Researcher: The target is small ribosomal subunit protein bS6 from Bacillota: MNKYEILYIIQNGIDDDQKSSTVEKYSKLVETLNGKVESVDKWGTKKYAYPIDYKNEGYYVLMNFEADDTVPAEIRRQMGNDENVVREMIIRK

The starting nanobody is: QLQLVESGGGLVQAGGSMRLSCAASRHIRFFTMGWHRQAPGKQRELVAKINIDGTNYADSVKGRFTISRDNTKNTVYLQMNSLKVEDTAVYYCAAQLFFGYETYWGQGTQVTVSS

Structure prediction before any mutation:
């Protein structure tokens, strides 16, 4: 079990319920993969320094979790296939 | 919002050393953290920056100043050695979120280097 921190950006064009569902999706994914979510901090909508996918802002979420070292790759894979996730960064603590 | 509080400034003799600190109100791991300075009548200029990819310094301070951070304390430091009168300025801590437009600023701390 290792400790990880992920910052990910949800596209801002969906409503608050869809943003919350996306946050819950990835919290549950960690648990489904036998990890433990330590915290979820919704940093909210932030402007980008330059456009991403023709958009100027996104909804930032910080999640801290513990998991096996195979779990970050699966999170990246699912987020990469998720049209509502713009970008992600995972750092092993 | 991210809040930044600088400390450690003051009066120092030329050739001396001083360490500035910047305490952040939240985790700084996904930010580019930096020190800027503004001398009287001059524009604010970058002094040093640090992020997960490394550090960068203005040419005028290379070899004399060192930026570092302690992610467990959410604090960024600027170690200033071999200080010169021209280093006299208000020093500001700055933070910019990865991919983000907004730069968060501290209130500044005065550094005065006397000859």
């Amino acid at each position: 079990m290792n400790k990880y921190e992920i910052l990910y950006i949800i596209q801002n064009g969906i409503d608050d319920d869809q943003k919350s569902s996306t946050v819950e999706k990835y919290s549950k994914l960690v648990e489904t993969l036998n990890g433990k979510v330590e915290s979820v901090d919704k940093w909210g909508t932030k402007k980008y320094a330059y456009p991403i996918d023709y958009k100027n802002e996104g909804y930032y979420v910080l999640m801290n979790f513990e998991a096996d070292d195979t779990v970050p790759a699966e999170i990246r894979r699912q987020m990469g296939n998720d049209e509502n996730v713009v970008r992600e960064m995972i750092i092993r603590k | 919002q991210l809040q930044l509080v600088e400390s450690g400034g003051g009066l120092v003799q030329a050739g001396g050393s001083m360490r500035l600190s910047c305490a952040a109100s939240r985790h700084i791991r996904f930010f580019t953290m930096g020190w800027h300075r503004q001398a009287p009548g001059k524009q604010r200029e970058l002094v040093a920056k640090i992020n997960i990819d490394g550090t960068n310094y203005a040419d005028s301070v290379k070899g004399r100043f060192t930026i570092s951070r302690d992610n467990t304390k959410n604090t960024v430091y600027l170690q200033m050695n071999s200080l010169k009168v021209e280093d006299t300025a208000v020093y500001y801590c700055a933070a910019q979120l990865f991919f983000g437009y907004e730069t968060y600023w501290g209130q500044g701390t005065q550094v005065t280097v006397s000859s």

Where do they meet?

Modeller: Mostly on the target's strands. The binder's Phe30, in CDR1, rests on a patch including target Leu7, Leu62, Met89 and Ile91, while its Arg29 forms a salt bridge with target Glu5. In CDR3, Leu97 lies against target Trp43, Lys46 and Tyr60, and the loop's backbone hydrogen-bonds to target Lys47, Ala49 and Tyr60. Numbering is sequential along each chain, without an antibody scheme. All structures and binding effects here come from computation, not measurement.

Researcher: What do Leu97Ile and Phe99Glu together do to the strength of the complex?

Modeller: They are predicted to weaken it. Leu97 had fitted against target Trp43 and Tyr60, and Phe99 against target Arg87, but the variant has no reliable pose. Altered branching, added charge or both could be responsible. The start remains the baseline.

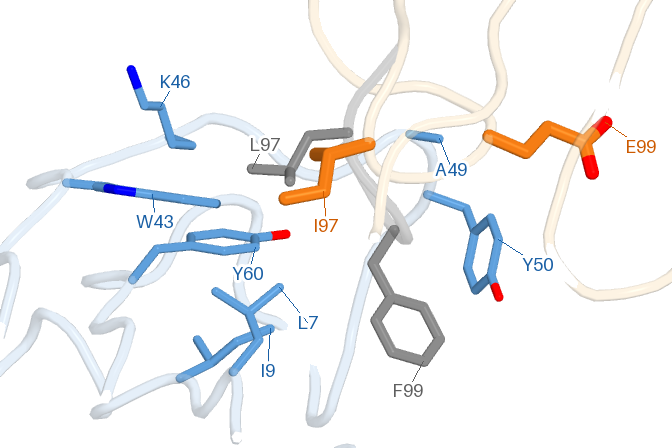
Leu97Ile and Phe99Glu overlaid on the earlier pose, with old side chains gray, new ones orange and target residues, including Trp43, Ala49 and Tyr60, blue. Each close-up shows one of several predicted models, with close polar atoms joined by dashes; some don't hold up in repeat predictions, and the text doesn't count them.

Researcher: Does Arg26Trp, in CDR1, bring about stronger binding than the baseline's?

Modeller: No, predicted binding roughly matches it. Arginine only grazes target Asp41 and Trp43. Tryptophan settles against Trp43, but that contact apparently adds little, so Arg26 stays.

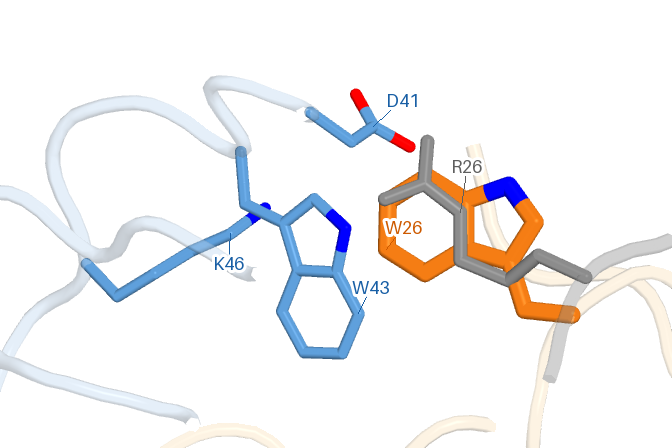
Arg26Trp beside target Asp41, Trp43 and Lys46.

Researcher: In what direction, if any, would Phe99Trp move binding?

Modeller: Sharply upward, by prediction. Tryptophan keeps the backbone hydrogen bond to target Ala49 and the contact with Arg87, and also reaches Ile9 and Met89. Its larger ring probably covers more nonpolar surface. This becomes the baseline.

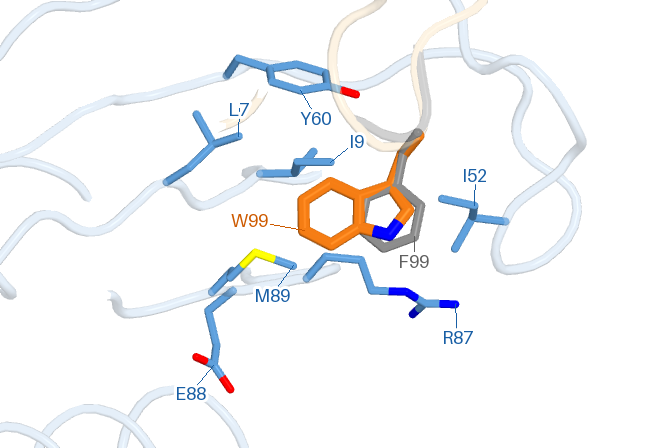
Phe99Trp among target residues including Ile9, Arg87 and Met89.

Researcher: How would you describe the impact of Arg26Met?

Modeller: Negligible, in the prediction. In this baseline Arg26 already leans on target Trp43, and methionine does likewise, while the binder's Tyr101 loses touch with target Ala49. The mutation is not kept.

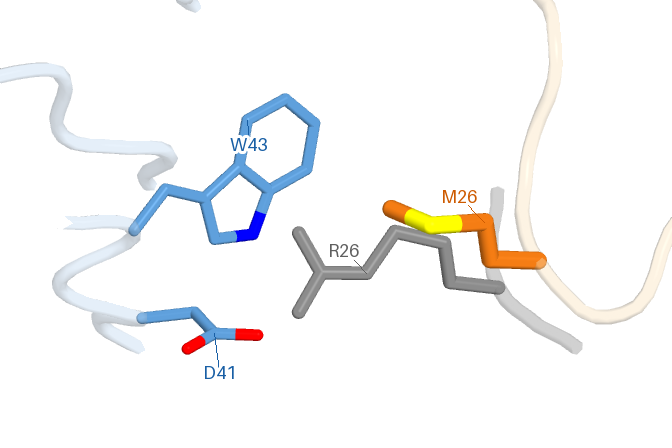
Arg26Met beside target Asp41 and Trp43.

Researcher: Would Gly100Ala, in CDR3, be considered affinity-maturing?

Modeller: Yes, predicted affinity improves. Glycine only brushes target Lys47, Tyr48, Ala49 and Tyr60, whereas alanine's backbone hydrogen-bonds to Tyr60. The methyl group may restrict the loop to a shape that suits this bond. Ala100 joins Trp99 in the baseline.

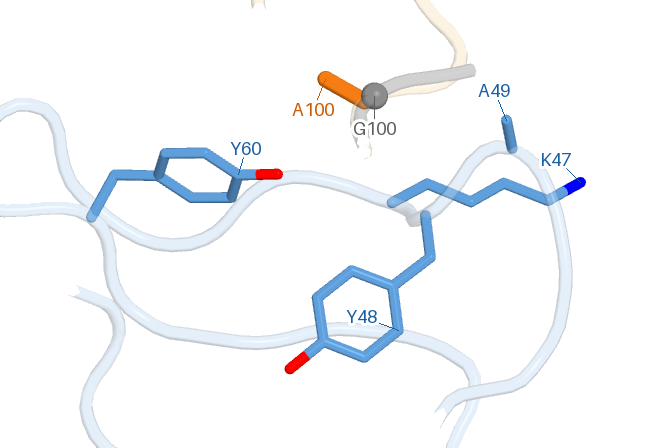
Gly100Ala with target Lys47, Tyr48, Ala49 and Tyr60.

Researcher: Is His27Lys with Leu97Asn predicted to strengthen or weaken binding?

Modeller: To weaken it greatly, so both are dropped. His27, in CDR1, only skims target Glu5 and Lys93 in the baseline, while Leu97 nestles among target Leu7, Trp43, Lys46 and Tyr60. A polar amide in that pocket is a plausible cause, but no dependable pose emerges, and this round cannot separate the mutations.

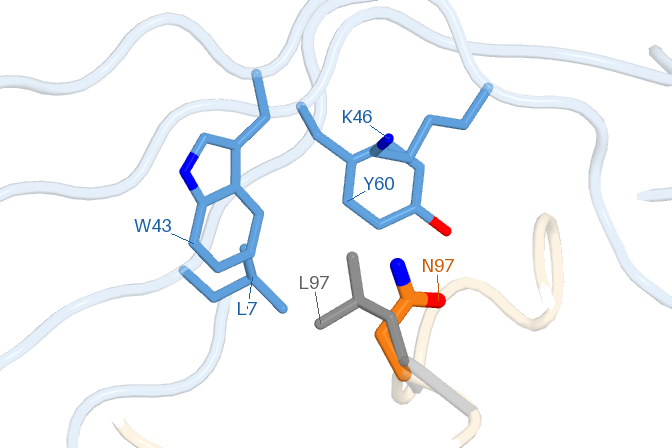
Leu97Asn overlaid on the earlier pose, with target Leu7, Trp43, Lys46 and Tyr60.

Researcher: What do Arg29His and Ala100Tyr do to the strength of the complex?

Modeller: They weaken it severely in the model, and neither is kept. Arg29 had paired with target Glu5 and touched Ile91 and the like-charged Lys93, while Ala100 bonded to target Tyr60. The variant cannot be placed with confidence. A shorter, mostly neutral histidine might forfeit the salt bridge, and tyrosine might crowd the loop.

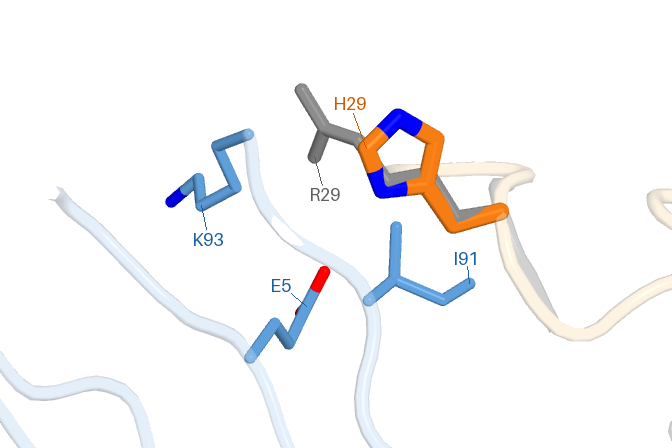
Arg29His near target Glu5, Ile91 and Lys93.

Researcher: Does Leu97Lys bring about stronger binding than the baseline's?

Modeller: No, predicted binding is far weaker, with no trustworthy pose. Lysine would bring a positive charge into leucine's largely nonpolar pocket, next to target Lys46, which is probably costly. Leu97 stays.

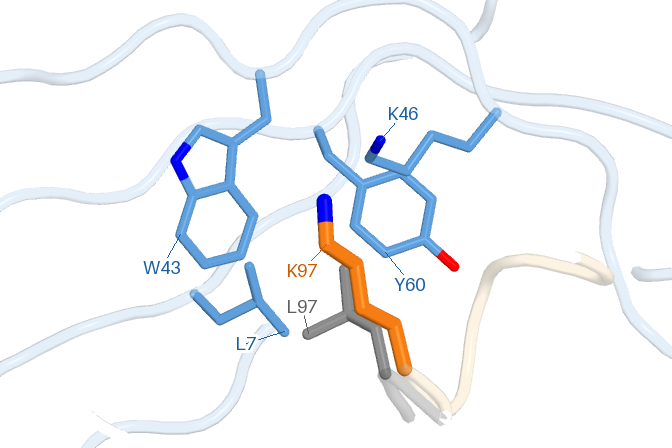
Leu97Lys overlaid on the earlier pose, with target Leu7, Trp43, Lys46 and Tyr60.

Researcher: In what direction, if any, would Tyr101Glu, in CDR3, move binding?

Modeller: Predicted binding stays about put, and the baseline is unchanged. Glutamate keeps tyrosine's backbone hydrogen bond and packing with target Lys47, and adds a salt bridge to it. That attraction may merely repay the cost of shedding water from the charges.

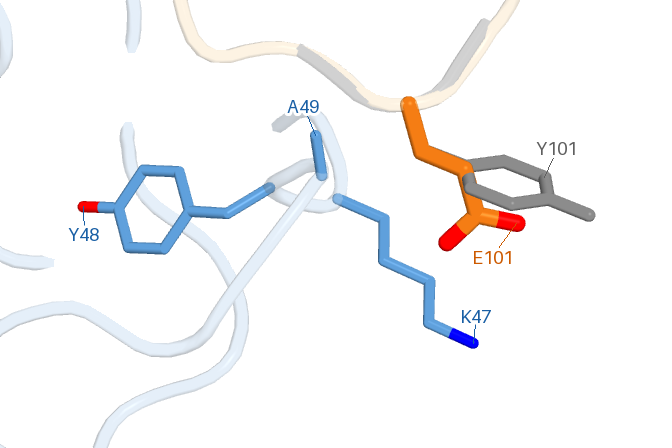
Tyr101Glu alongside target Lys47, Tyr48 and Ala49.

Researcher: How would you describe the impact of Leu97Tyr?

Modeller: Strongly negative, the prediction says, so it is set aside. There is no firm pose to inspect, but the space leucine fills between target Leu7, Trp43, Lys46 and Tyr60 may not accept a long, rigid ring.

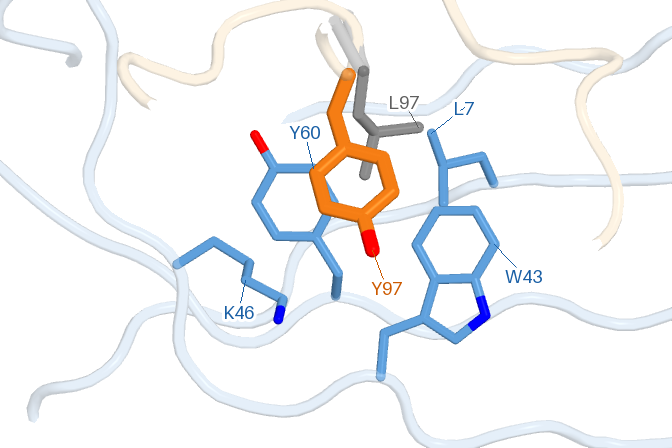
Leu97Tyr with target Leu7, Trp43, Lys46 and Tyr60.

Researcher: Would Phe30Asn count as affinity-maturing?

Modeller: No, it erodes predicted affinity badly. Phenylalanine spans target Glu5, Ile6, Leu7, Leu62, Met89 and Ile91. The variant's placement is uncertain, and a small polar side chain presumably cannot cover this mostly hydrophobic patch. Phe30 stays.

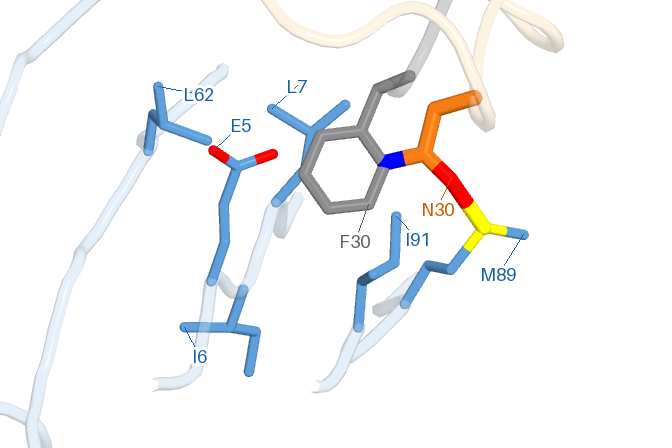
Phe30Asn with target residues including Leu7, Leu62, Met89 and Ile91.

Researcher: Is Ala100Phe predicted to strengthen or weaken binding?

Modeller: To weaken it greatly. Alanine sits close enough for its backbone to bond with target Tyr60, so a phenyl ring may not fit, though no convincing pose confirms that. The baseline holds.

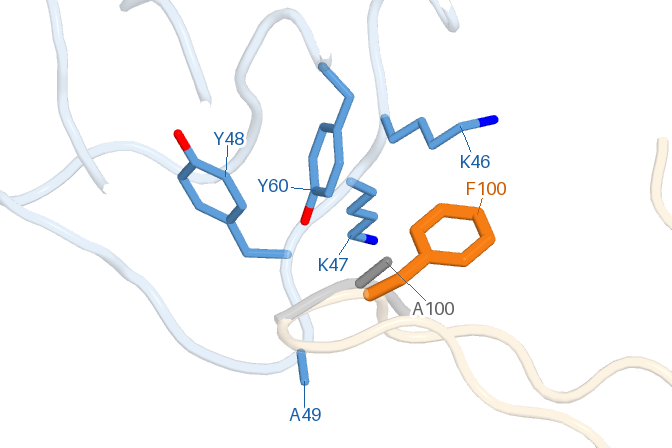
Ala100Phe near target Lys46, Lys47, Tyr48, Ala49 and Tyr60.

Researcher: What do Trp99Gln and Ala100Met do to the strength of the complex?

Modeller: They are expected to weaken it drastically, and neither is kept. The baseline's Trp99 touches the target's Leu7, Ile9, Ile52, Arg87 and Met89. Glutamine would probably cover less of that surface, and methionine could disturb the backbone bond to target Tyr60. With the pose unresolved and the mutations paired, neither can be singled out.

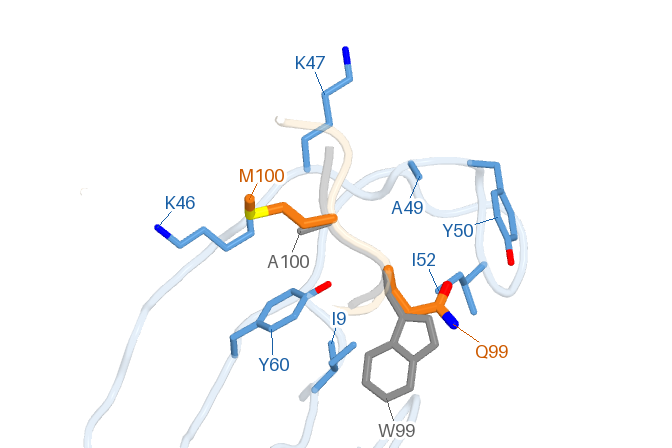
Trp99Gln and Ala100Met with target residues including Ile9, Ala49, Ile52 and Tyr60.

Researcher: Does Leu97Thr bring about stronger binding than the baseline's?

Modeller: No, modelled binding is much weaker. Threonine still meets target Tyr60 but loses leucine's contacts with Leu7, Trp43 and Lys46. It appears too short to fill the pocket, so leucine remains.

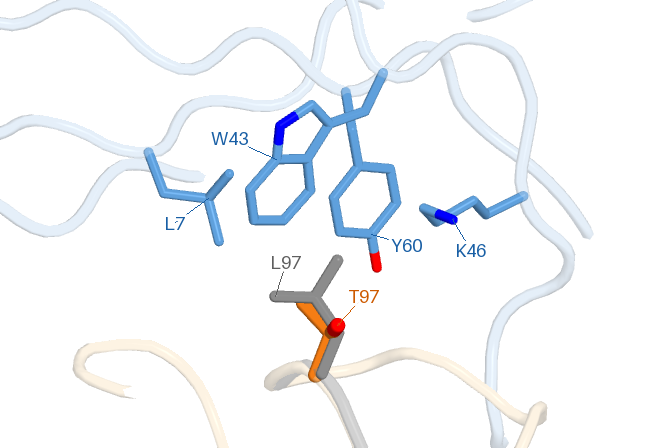
Leu97Thr with target Leu7, Trp43, Lys46 and Tyr60.

Researcher: In what direction, if any, would Ala100Leu move binding?

Modeller: Steeply downward, by prediction, so alanine stays. Without a credible pose, the fate of the bond to target Tyr60 is unknown. As with phenylalanine, excess bulk is the likely problem.

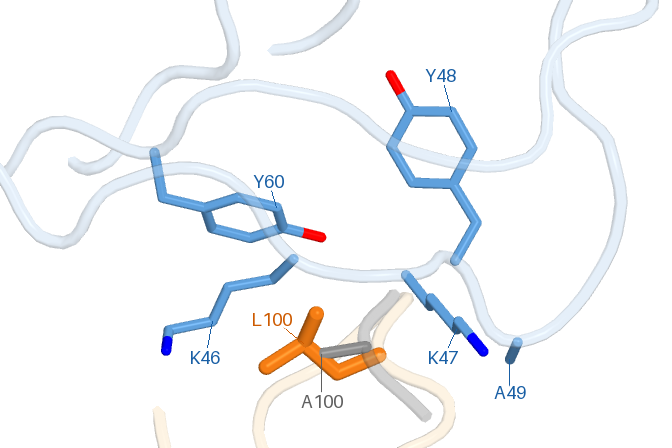
Ala100Leu near target Lys46, Lys47, Tyr48, Ala49 and Tyr60.

Researcher: How would you describe the impact of Phe30Tyr?

Modeller: Strongly negative, as computed. Tyrosine hydrogen-bonds to the side chain and backbone of target Glu5 and retains the ring's contacts, except with Ile6. Elsewhere, the binder's Arg26 loses a salt bridge it makes with target Asp41 in this baseline, Arg29 leaves target Lys93, and Trp99 leaves target Leu7. Accommodating the hydroxyl may shift the binder, costing more than the new bonds return. Phe30 is retained.

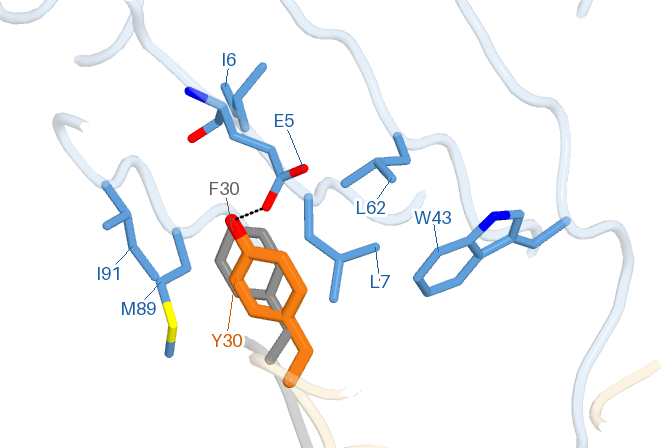
Phe30Tyr among target residues including Glu5, Ile6, Leu7 and Leu62.

Researcher: Would Phe98Leu with Tyr101Ala, both in CDR3, be considered affinity-maturing?

Modeller: Yes, predicted affinity rises greatly, and both enter the baseline. Leu98 keeps the backbone bond to target Tyr60 and the contact with Met89, and adds Leu7. Ala101 gives up packing against target Lys47 but preserves the backbone bond to it. Meanwhile, the binder's Trp99 trades target Met89 for Glu88, and its Arg26 loses the salt bridge to target Asp41. The loop may seat better, but neither mutation can take the credit alone.

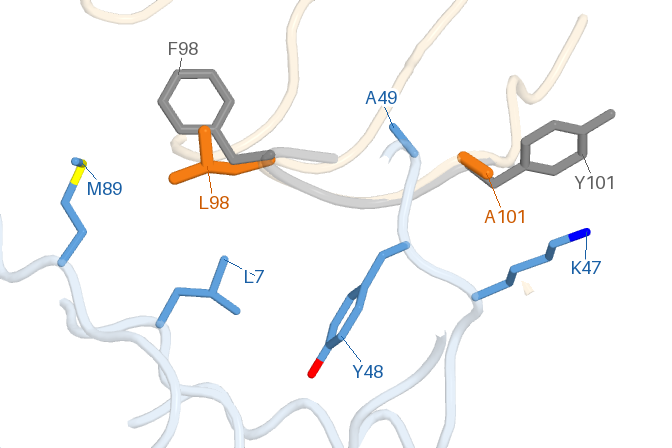
Phe98Leu and Tyr101Ala with target residues including Leu7, Lys47 and Met89.

Researcher: Which design ranks best overall?

Modeller: The one carrying Phe98Leu, Phe99Trp, Gly100Ala and Tyr101Ala. It is predicted to bind far better than the start, with a confidently modelled interface. Its sequence is: QLQLVESGGGLVQAGGSMRLSCAASRHIRFFTMGWHRQAPGKQRELVAKINIDGTNYADSVKGRFTISRDNTKNTVYLQMNSLKVEDTAVYYCAAQLLWAAETYWGQGTQVTVSS

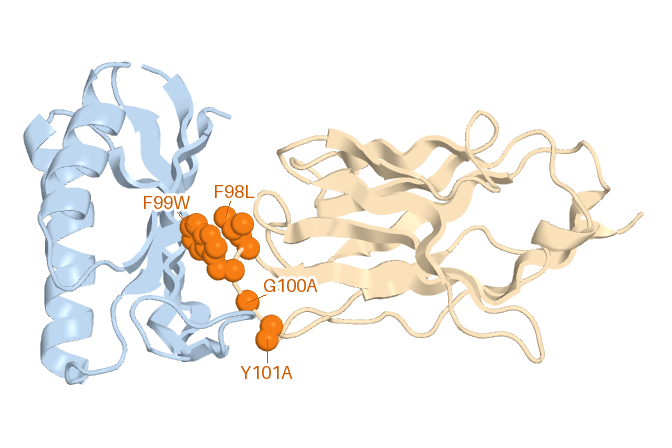
The final complex, with the target pale blue, the binder pale orange and the side chains that differ from the start as orange spheres.

Researcher: What does this target want from a binder?

Modeller: The predictions favor closely fitted hydrophobic side chains on its strands, supported by hydrogen bonds from the CDR3 backbone to target Lys47, Ala49 and Tyr60. On the binder, that means phenylalanine at 30 over target Leu7, Leu62, Met89 and Ile91, leucine at 97 beside target Trp43, tryptophan at 99 reaching target Ile9 and Arg87, and a small alanine at 100. Leu98 and Ala101 are favored as a pair. Arg29 complements target Glu5, although no round isolates its contribution.

Binder positions 26 and 101 look more tolerant. The predictions disfavor polar, charged or aromatic replacements at 97, bulky side chains at 100, and polarity at 30, even a hydroxyl that makes new hydrogen bonds.